# A minibinder against a PD-(D/E)XK nuclease family protein

The target, a PD-(D/E)XK nuclease family protein from Bradyrhizobium: ARAVLGYLARNADGWSEQEQAALVDQVLGLIADPRFAAVFAPGSRAEVSIVGRLERPGQPKALVSGQIDRLVVTPTDVLIVDFKTNHAPPRTAAEAPRGYVRQLALYRAVLARLYPQLPVRAALLWTETTEIMEISASALDAALA

The starting binder, 78 residues long: MKKLLKKILREVEADDDDDVIIEPFGNDNSYLVYIKNKKKGEKLIKALLKYDFDVYAMYDEDDGKYYIRVDIDDDDDD

Structure prediction before any mutation:
Amino acid sequence: ARAVLGYLARNADGWSEQEQAALVDQVLGLIADPRFAAVFAPGSRAEVSIVGRLERPGQPKALVSGQIDRLVVTPTDVLIVDFKTNHAPPRTAAEAPRGYVRQLALYRAVLARLYPQLPVRAALLWTETTEIMEISASALDAALA
Amino acid sequence: MKKLLKKILREVEADDDDDVIIEPFGNDNSYLVYIKNKKKGEKLIKALLKYDFDVYAMYDEDDGKYYIRVDIDDDDDD
Repeated sequence: ARAVLGYLARNADGWSEQEQAALVDQVLGLIADPRFAAVFAPGSRAEVSIVGRLERPGQPKALVSGQIDRLVVTPTDVLIVDFKTNHAPPRTAAEAPRGYVRQLALYRAVLARLYPQLPVRAALLWTETTEIMEISASALDAALA
Repeated sequence: MKKLLKKILREVEADDDDDVIIEPFGNDNSYLVYIKNKKKGEKLIKALLKYDFDVYAMYDEDDGKYYIRVDIDDDDDD
């Protein structure tokens, strides 16, 4: 689901007019925030479904299936962004839940086959704190090892 | 194009469809298939996986197209 719709759906129930107006302002502010300009820029894609089979020598093939919240493809790179609504999110990438990092790593592996000429980067956007956290290529590689 | 891949494309009615474009991809035995039909793309992916092809795909809701890469190993041409 799109992060904007997720904010609205999660926060609208039972709220006053003032609280609803504040939510709209927060959402508009997030979209307009220069820190997230690339994430919401024209040409970024929402809710991109992916499917892929990862082949590892001497091991059973693994099926990857999922939906990427935002996918940004530029002439120089591909950026995967997944939105996470965790309360009290981690402050550093090293503390990010292993399952989230592995999910991004799997998505990246599939997209690297579709865009073999471009580096594929991945990030978590923590909605509670409005922070973007890029996960390094080495951490993503380690998660698949 | 490999014999088995052609058979699969025919089975999902993708071998003679104006909404389907198939191109060689890179300099290996790889093909990129663009399908502007969500259900047909899903059917093709399912068939390719059934025959143990290496498949990498994404569906872009904005343009309504599947982008499907299929890698063909010469030893898997059966």

The binder's third strand pairs with a target strand, with backbone hydrogen bonds joining binder Val55, Ala57 and Tyr59 to target Arg53, Val51 and Ser49. Nearby, the target presents a nonpolar patch that includes Val48, Leu114 and Tyr115, along with the basic side chains of Arg45, Arg53, Lys61 and Arg113.

All complexes here are computer models, and the binding outcomes are predicted from them rather than measured.

## Y56L

Y56L is a clear loser in predicted binding, far behind the starting design. Tyr56, on the binder's third strand, rests against target Arg113. The mutant cannot be placed reliably on the target, so its contacts are unknown. Leucine may be a poor substitute for a flat ring beside arginine.

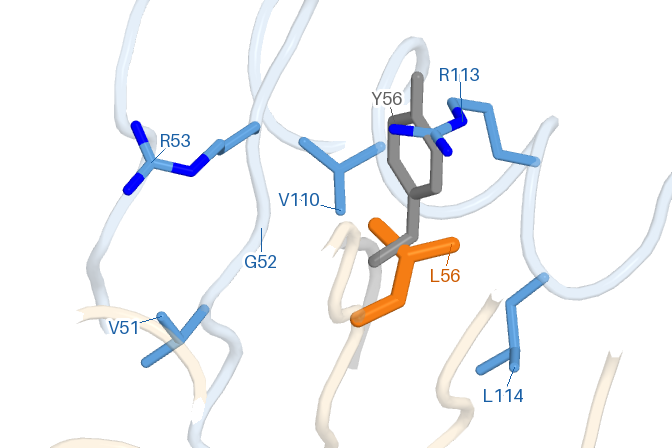
Y56L near target Arg53, Val110 and Arg113, with the old side chain gray, the new one orange and target residues blue. Throughout, dashed lines are the polar contacts of just the one model drawn; the discussion ignores those that don't recur across predictions.

## Y56V and D60Q

If Y56V and D60Q were made, binding would probably be severely compromised. The binder's third strand gives up both the ring at 56 and the salt bridge from Asp60 to target Arg45. No dependable bound arrangement emerges, and the two effects cannot be separated.

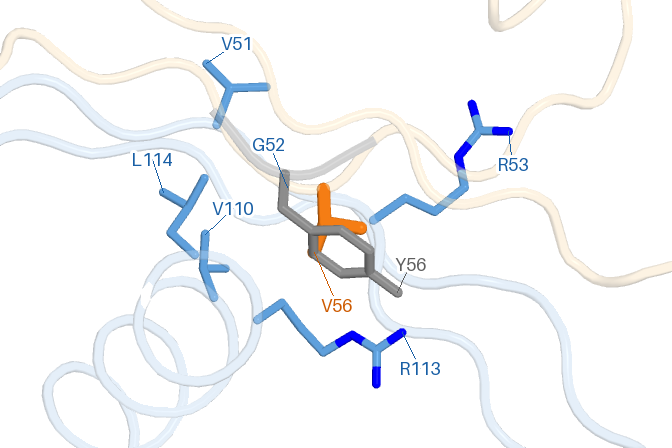
Y56V laid onto the earlier design's pose, near target Val110, Arg113 and Leu114.

## M58I and D62E

M58I with D62E registers as a predicted improvement on the running best. On the binder's third strand, Met58 touches target Val48, Leu114 and Tyr115, whereas Ile58 trades Tyr115 for Ile50. A stiffer, β-branched side chain may suit both the strand and this nonpolar patch. Binder loop residue 62 only grazes the region around target Arg45, before and after. Neither mutation is tested alone, and both are carried forward.

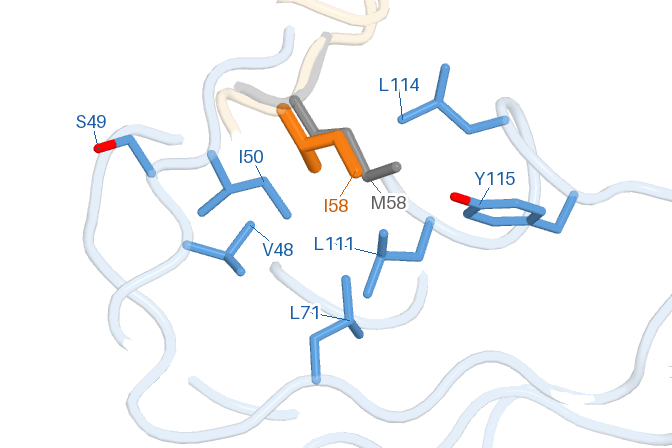
M58I among target Val48, Ile50, Leu114 and Tyr115.

## D71E

If we introduce D71E, we can expect roughly steady binding. Either acid on the binder's fourth strand forms a salt bridge with target Arg113, whose flexibility may accommodate the extra methylene. Asp71 stays.

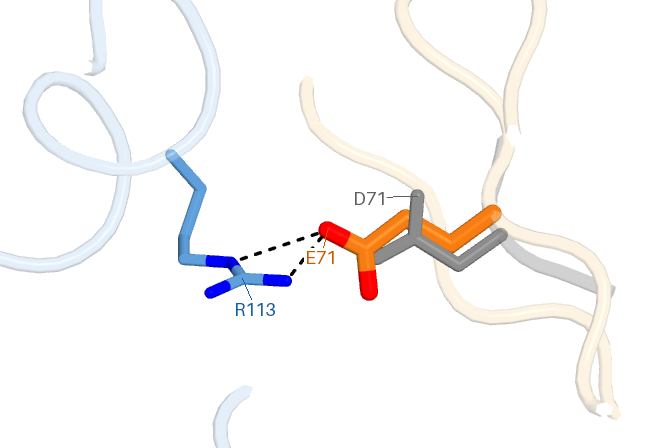
D71E beside target Arg113.

## D52W and A57V

Make D52W and A57V, and predicted binding goes down sharply. In a binder loop, Trp52 lies against target Arg53 but cannot replace the salt bridge made by Asp52. On the third strand, Val57 keeps the backbone bond to target Val51 and adds packing against it. The lost charge pair or crowding between the strands could be responsible.

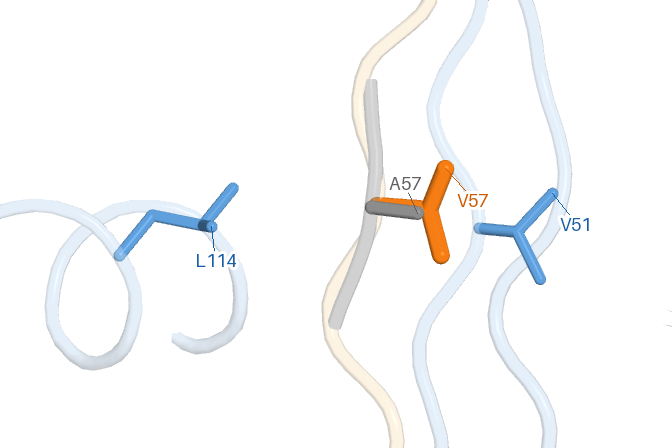
A57V with target Val51 and Leu114.

## F25Y and Y56F

F25Y with Y56F can be called neutral for predicted binding. Binder loop residue 25 meets target Pro116 with either ring. In the running best, binder Tyr56 now touches target Leu54, Val110 and Arg113, and Phe56 retains Val110 and Arg113. The hydroxyl groups seem to matter little, and neither mutation is kept.

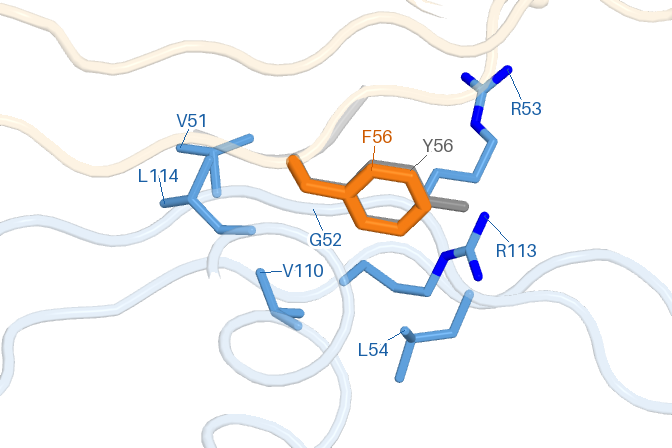
Y56F near target Leu54, Val110 and Arg113.

## D74E

If D74E were made, binding would probably be unaffected. This position in the binder's acidic tail makes no lasting target contact with either side chain, and Asp74 remains.

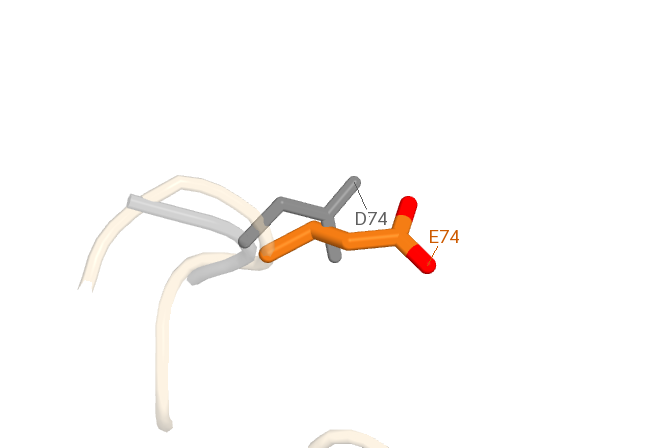
D74E, with no target residue near enough to draw.

## D60I

D60I marks a predicted advance on the running best. Binder Asp60 packs against target Arg45 and forms a salt bridge with it. Ile60 preserves the packing and also reaches target Val48, while binder Asp63, in the adjoining loop, picks up a salt bridge to Arg45. The likely benefit is broader nonpolar contact from the third strand with the arginine still paired. D60I is carried forward.

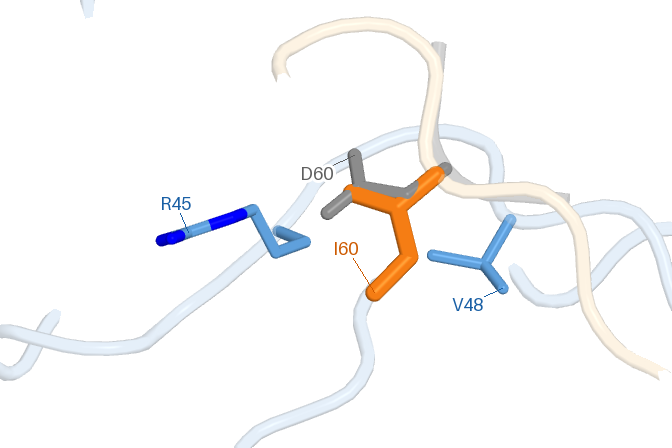
D60I beside target Arg45 and Val48.

## R69Y

If we introduce R69Y, the models show much looser binding. Arg69, on the binder's fourth strand, lies against target Arg113 despite their like charges and hydrogen-bonds to its backbone. Tyr69 touches target Arg113 and Leu114, and binder Ile58 gains contact with target Leu111, but the hydrogen bond disappears. The added packing apparently cannot make up for it.

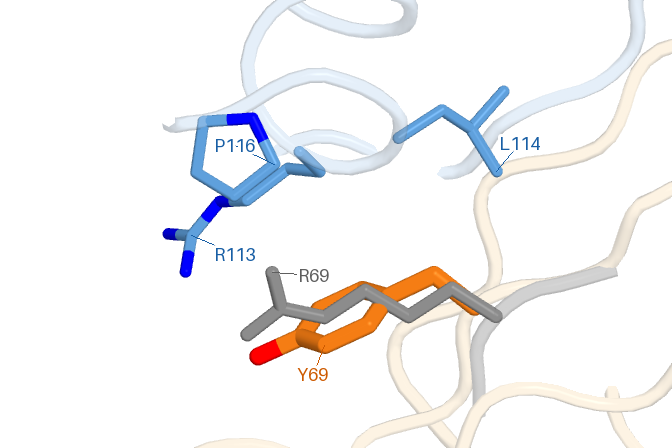
R69Y near target Arg113, Leu114 and Pro116.

## I21F

Make I21F, and predicted binding stays put. Neither side chain at this position on the binder's first strand engages the target consistently, and the mutation is set aside.

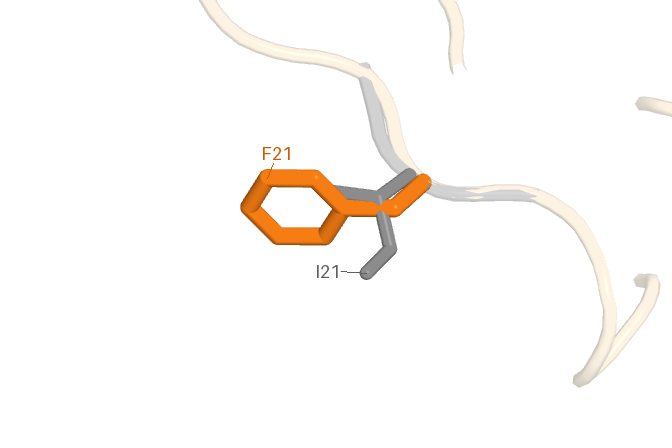
I21F, with no target residue in drawing range.

## N27G and Y67M

N27G with Y67M amounts to a draw in predicted binding. Binder loop residue 27 has no stable target partner in either form. On the fourth strand, Tyr67 only brushes target Leu114, while Met67 settles against Leu114 and Tyr115. The extra contact brings no evident gain, and the pair is dropped.

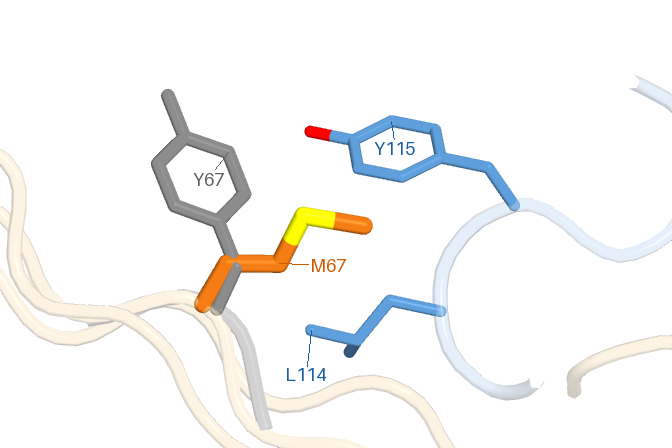
Y67M beside target Leu114 and Tyr115.

## Y59D and D63E

With Y59D and D63E, binding would probably be greatly weakened. Binder residue 59 keeps its backbone bond to target Ser49 and, as aspartate, also packs there. Binder Glu63, however, loses the salt bridge to target Arg45, and binder Ile60 loses contact with that arginine too.

New contacts from binder Ile58 to target Leu111 and Tyr115, and a hydrogen bond from binder Tyr67 to the backbone of target Leu114, do not compensate. The release of Arg45 and aspartate's low preference for strands are both plausible causes.

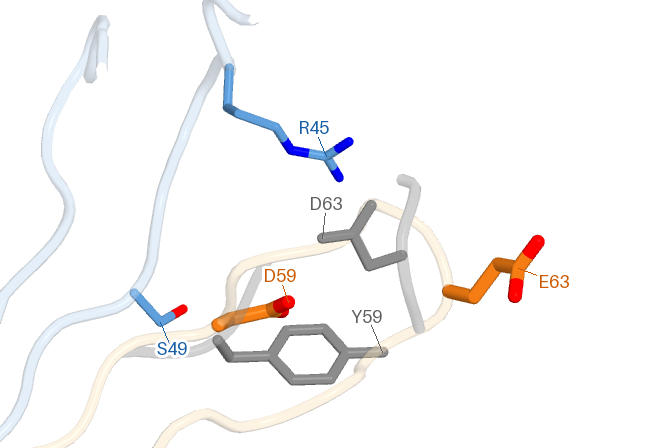
Y59D and D63E with target Arg45 and Ser49.

## D18E and Y34F

D18E with Y34F brings essentially no predicted change from the running best. Binder positions 18, in a loop, and 34, on the second strand, lack persistent target contacts before and after. Neither mutation is retained.

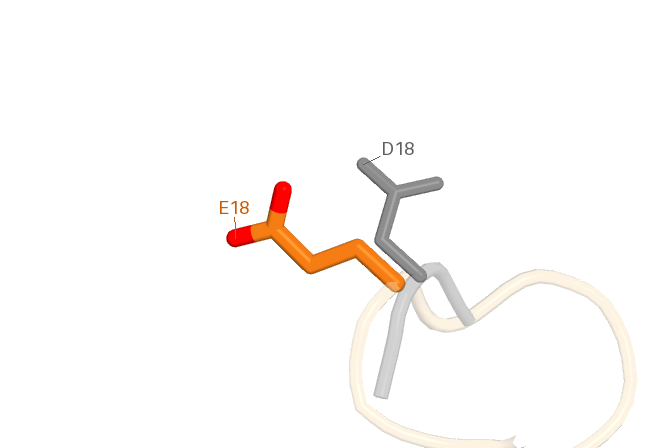
D18E, with no target residue close enough to show.

## Y56R and R69M

If we introduce Y56R and R69M, we can expect far looser binding. Binder Arg56 still meets target Val110 and Arg113 but exchanges Leu54 for Leu114. Binder Met69 touches target Arg113 without the backbone hydrogen bond, although binder Ser30 gains a hydrogen bond to that arginine. Losing either the ring at 56 or the bond from 69 could explain the fall, in line with earlier mutants.

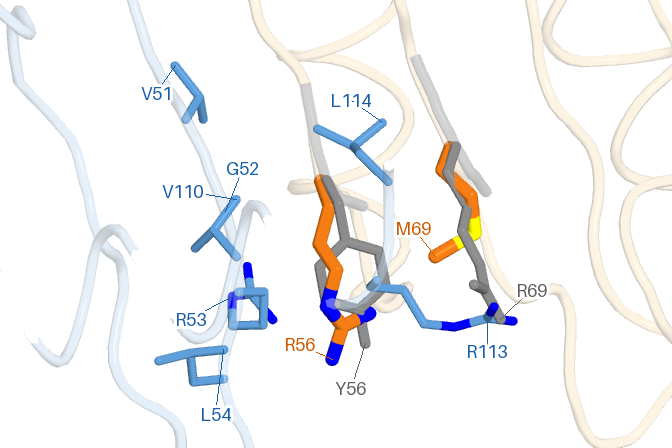
Y56R and R69M near target Leu54, Val110, Arg113 and Leu114.

## Y56F

Make Y56F alone, and predicted binding holds about level. Binder Phe56 touches target Leu54, Val110 and Arg113 just as tyrosine does. Set beside the leucine mutant, this suggests that the aromatic ring matters and its hydroxyl is dispensable. The running best keeps Tyr56.

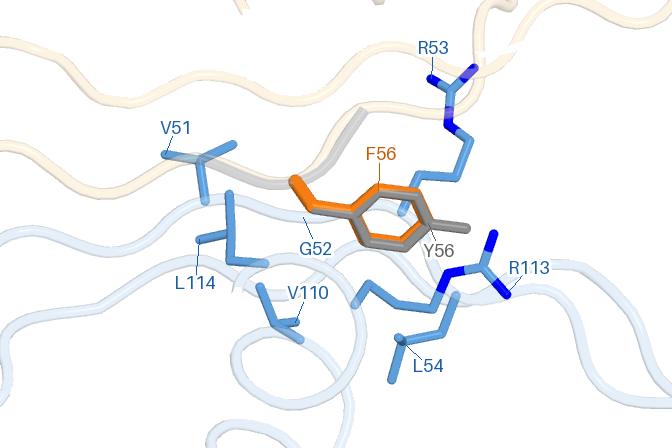
Y56F among target Leu54, Val110 and Arg113.

## K36A

K36A counts as neutral for predicted binding. This binder loop position has no regular contact with the target as lysine or alanine, and Lys36 stays.

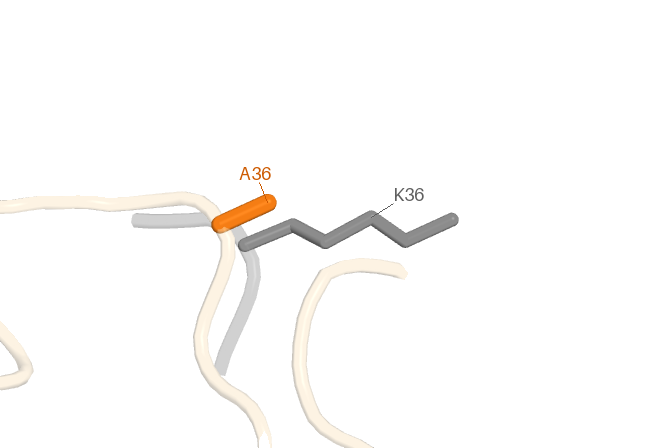
K36A, with no target residue near enough to appear.

## I21F and Y67M

If I21F and Y67M were combined, binding would probably be little altered. Binder Phe21 again finds no steady partner, and Met67 again turns a glancing contact with target Leu114 into packing against Leu114 and Tyr115. The contacts do not explain why this earns nothing, and the pair is not adopted.

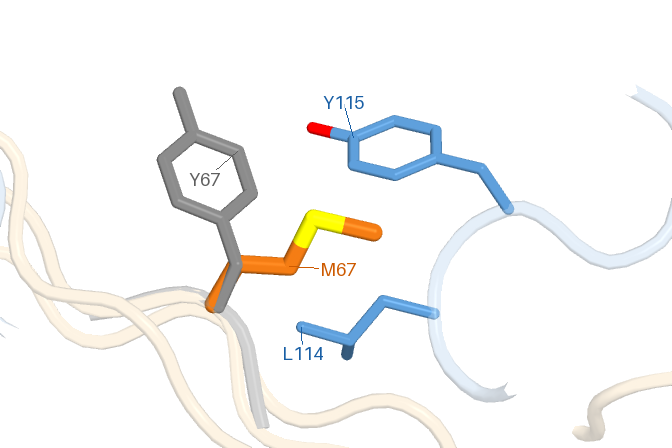
Y67M with target Leu114 and Tyr115.

## The design with M58I, D60I and D62E

The overall best design carries M58I, D60I and D62E. Its predicted binding is far better than that of the starting design, and its interface is modeled with confidence. Binder Glu62 now packs against target Arg45 and, like binder Asp63, forms a salt bridge with it.

Its sequence: MKKLLKKILREVEADDDDDVIIEPFGNDNSYLVYIKNKKKGEKLIKALLKYDFDVYAIYIEEDGKYYIRVDIDDDDDD

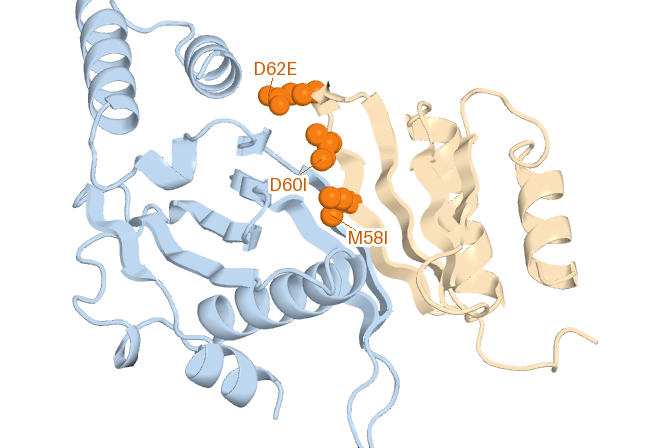
The whole final complex, with the target pale blue, the binder pale orange and the side chains from M58I, D60I and D62E as orange spheres.

## What this target wants from a binder

The predictions favor a binder strand that pairs through the backbone of positions 55, 57 and 59, while neighboring side chains cover the target's nonpolar surface. Binder position 56 appears to need an aromatic ring, either tyrosine or phenylalanine, against target Leu54, Val110 and Arg113. Isoleucine is favored at 60, beside target Arg45 and Val48. It also appears to suit 58, although that gain comes together with D62E.

Around this core, the favored models pair acids with the target's basic residues: binder Asp52 with Arg53, Asp54 with Lys61, Glu62 and Asp63 with Arg45, and either acid at 71 with Arg113. They also retain binder Arg69 and its hydrogen bond to the target backbone, despite the neighboring positive charge.

The predictions argue against nonaromatic residues at binder position 56 and against replacing Arg69. They also disfavor D52W with A57V and Y59D with D63E, pairs that each give up a salt bridge. Extra packing from position 67 and the mutations tried outside the interface offer no predicted gain.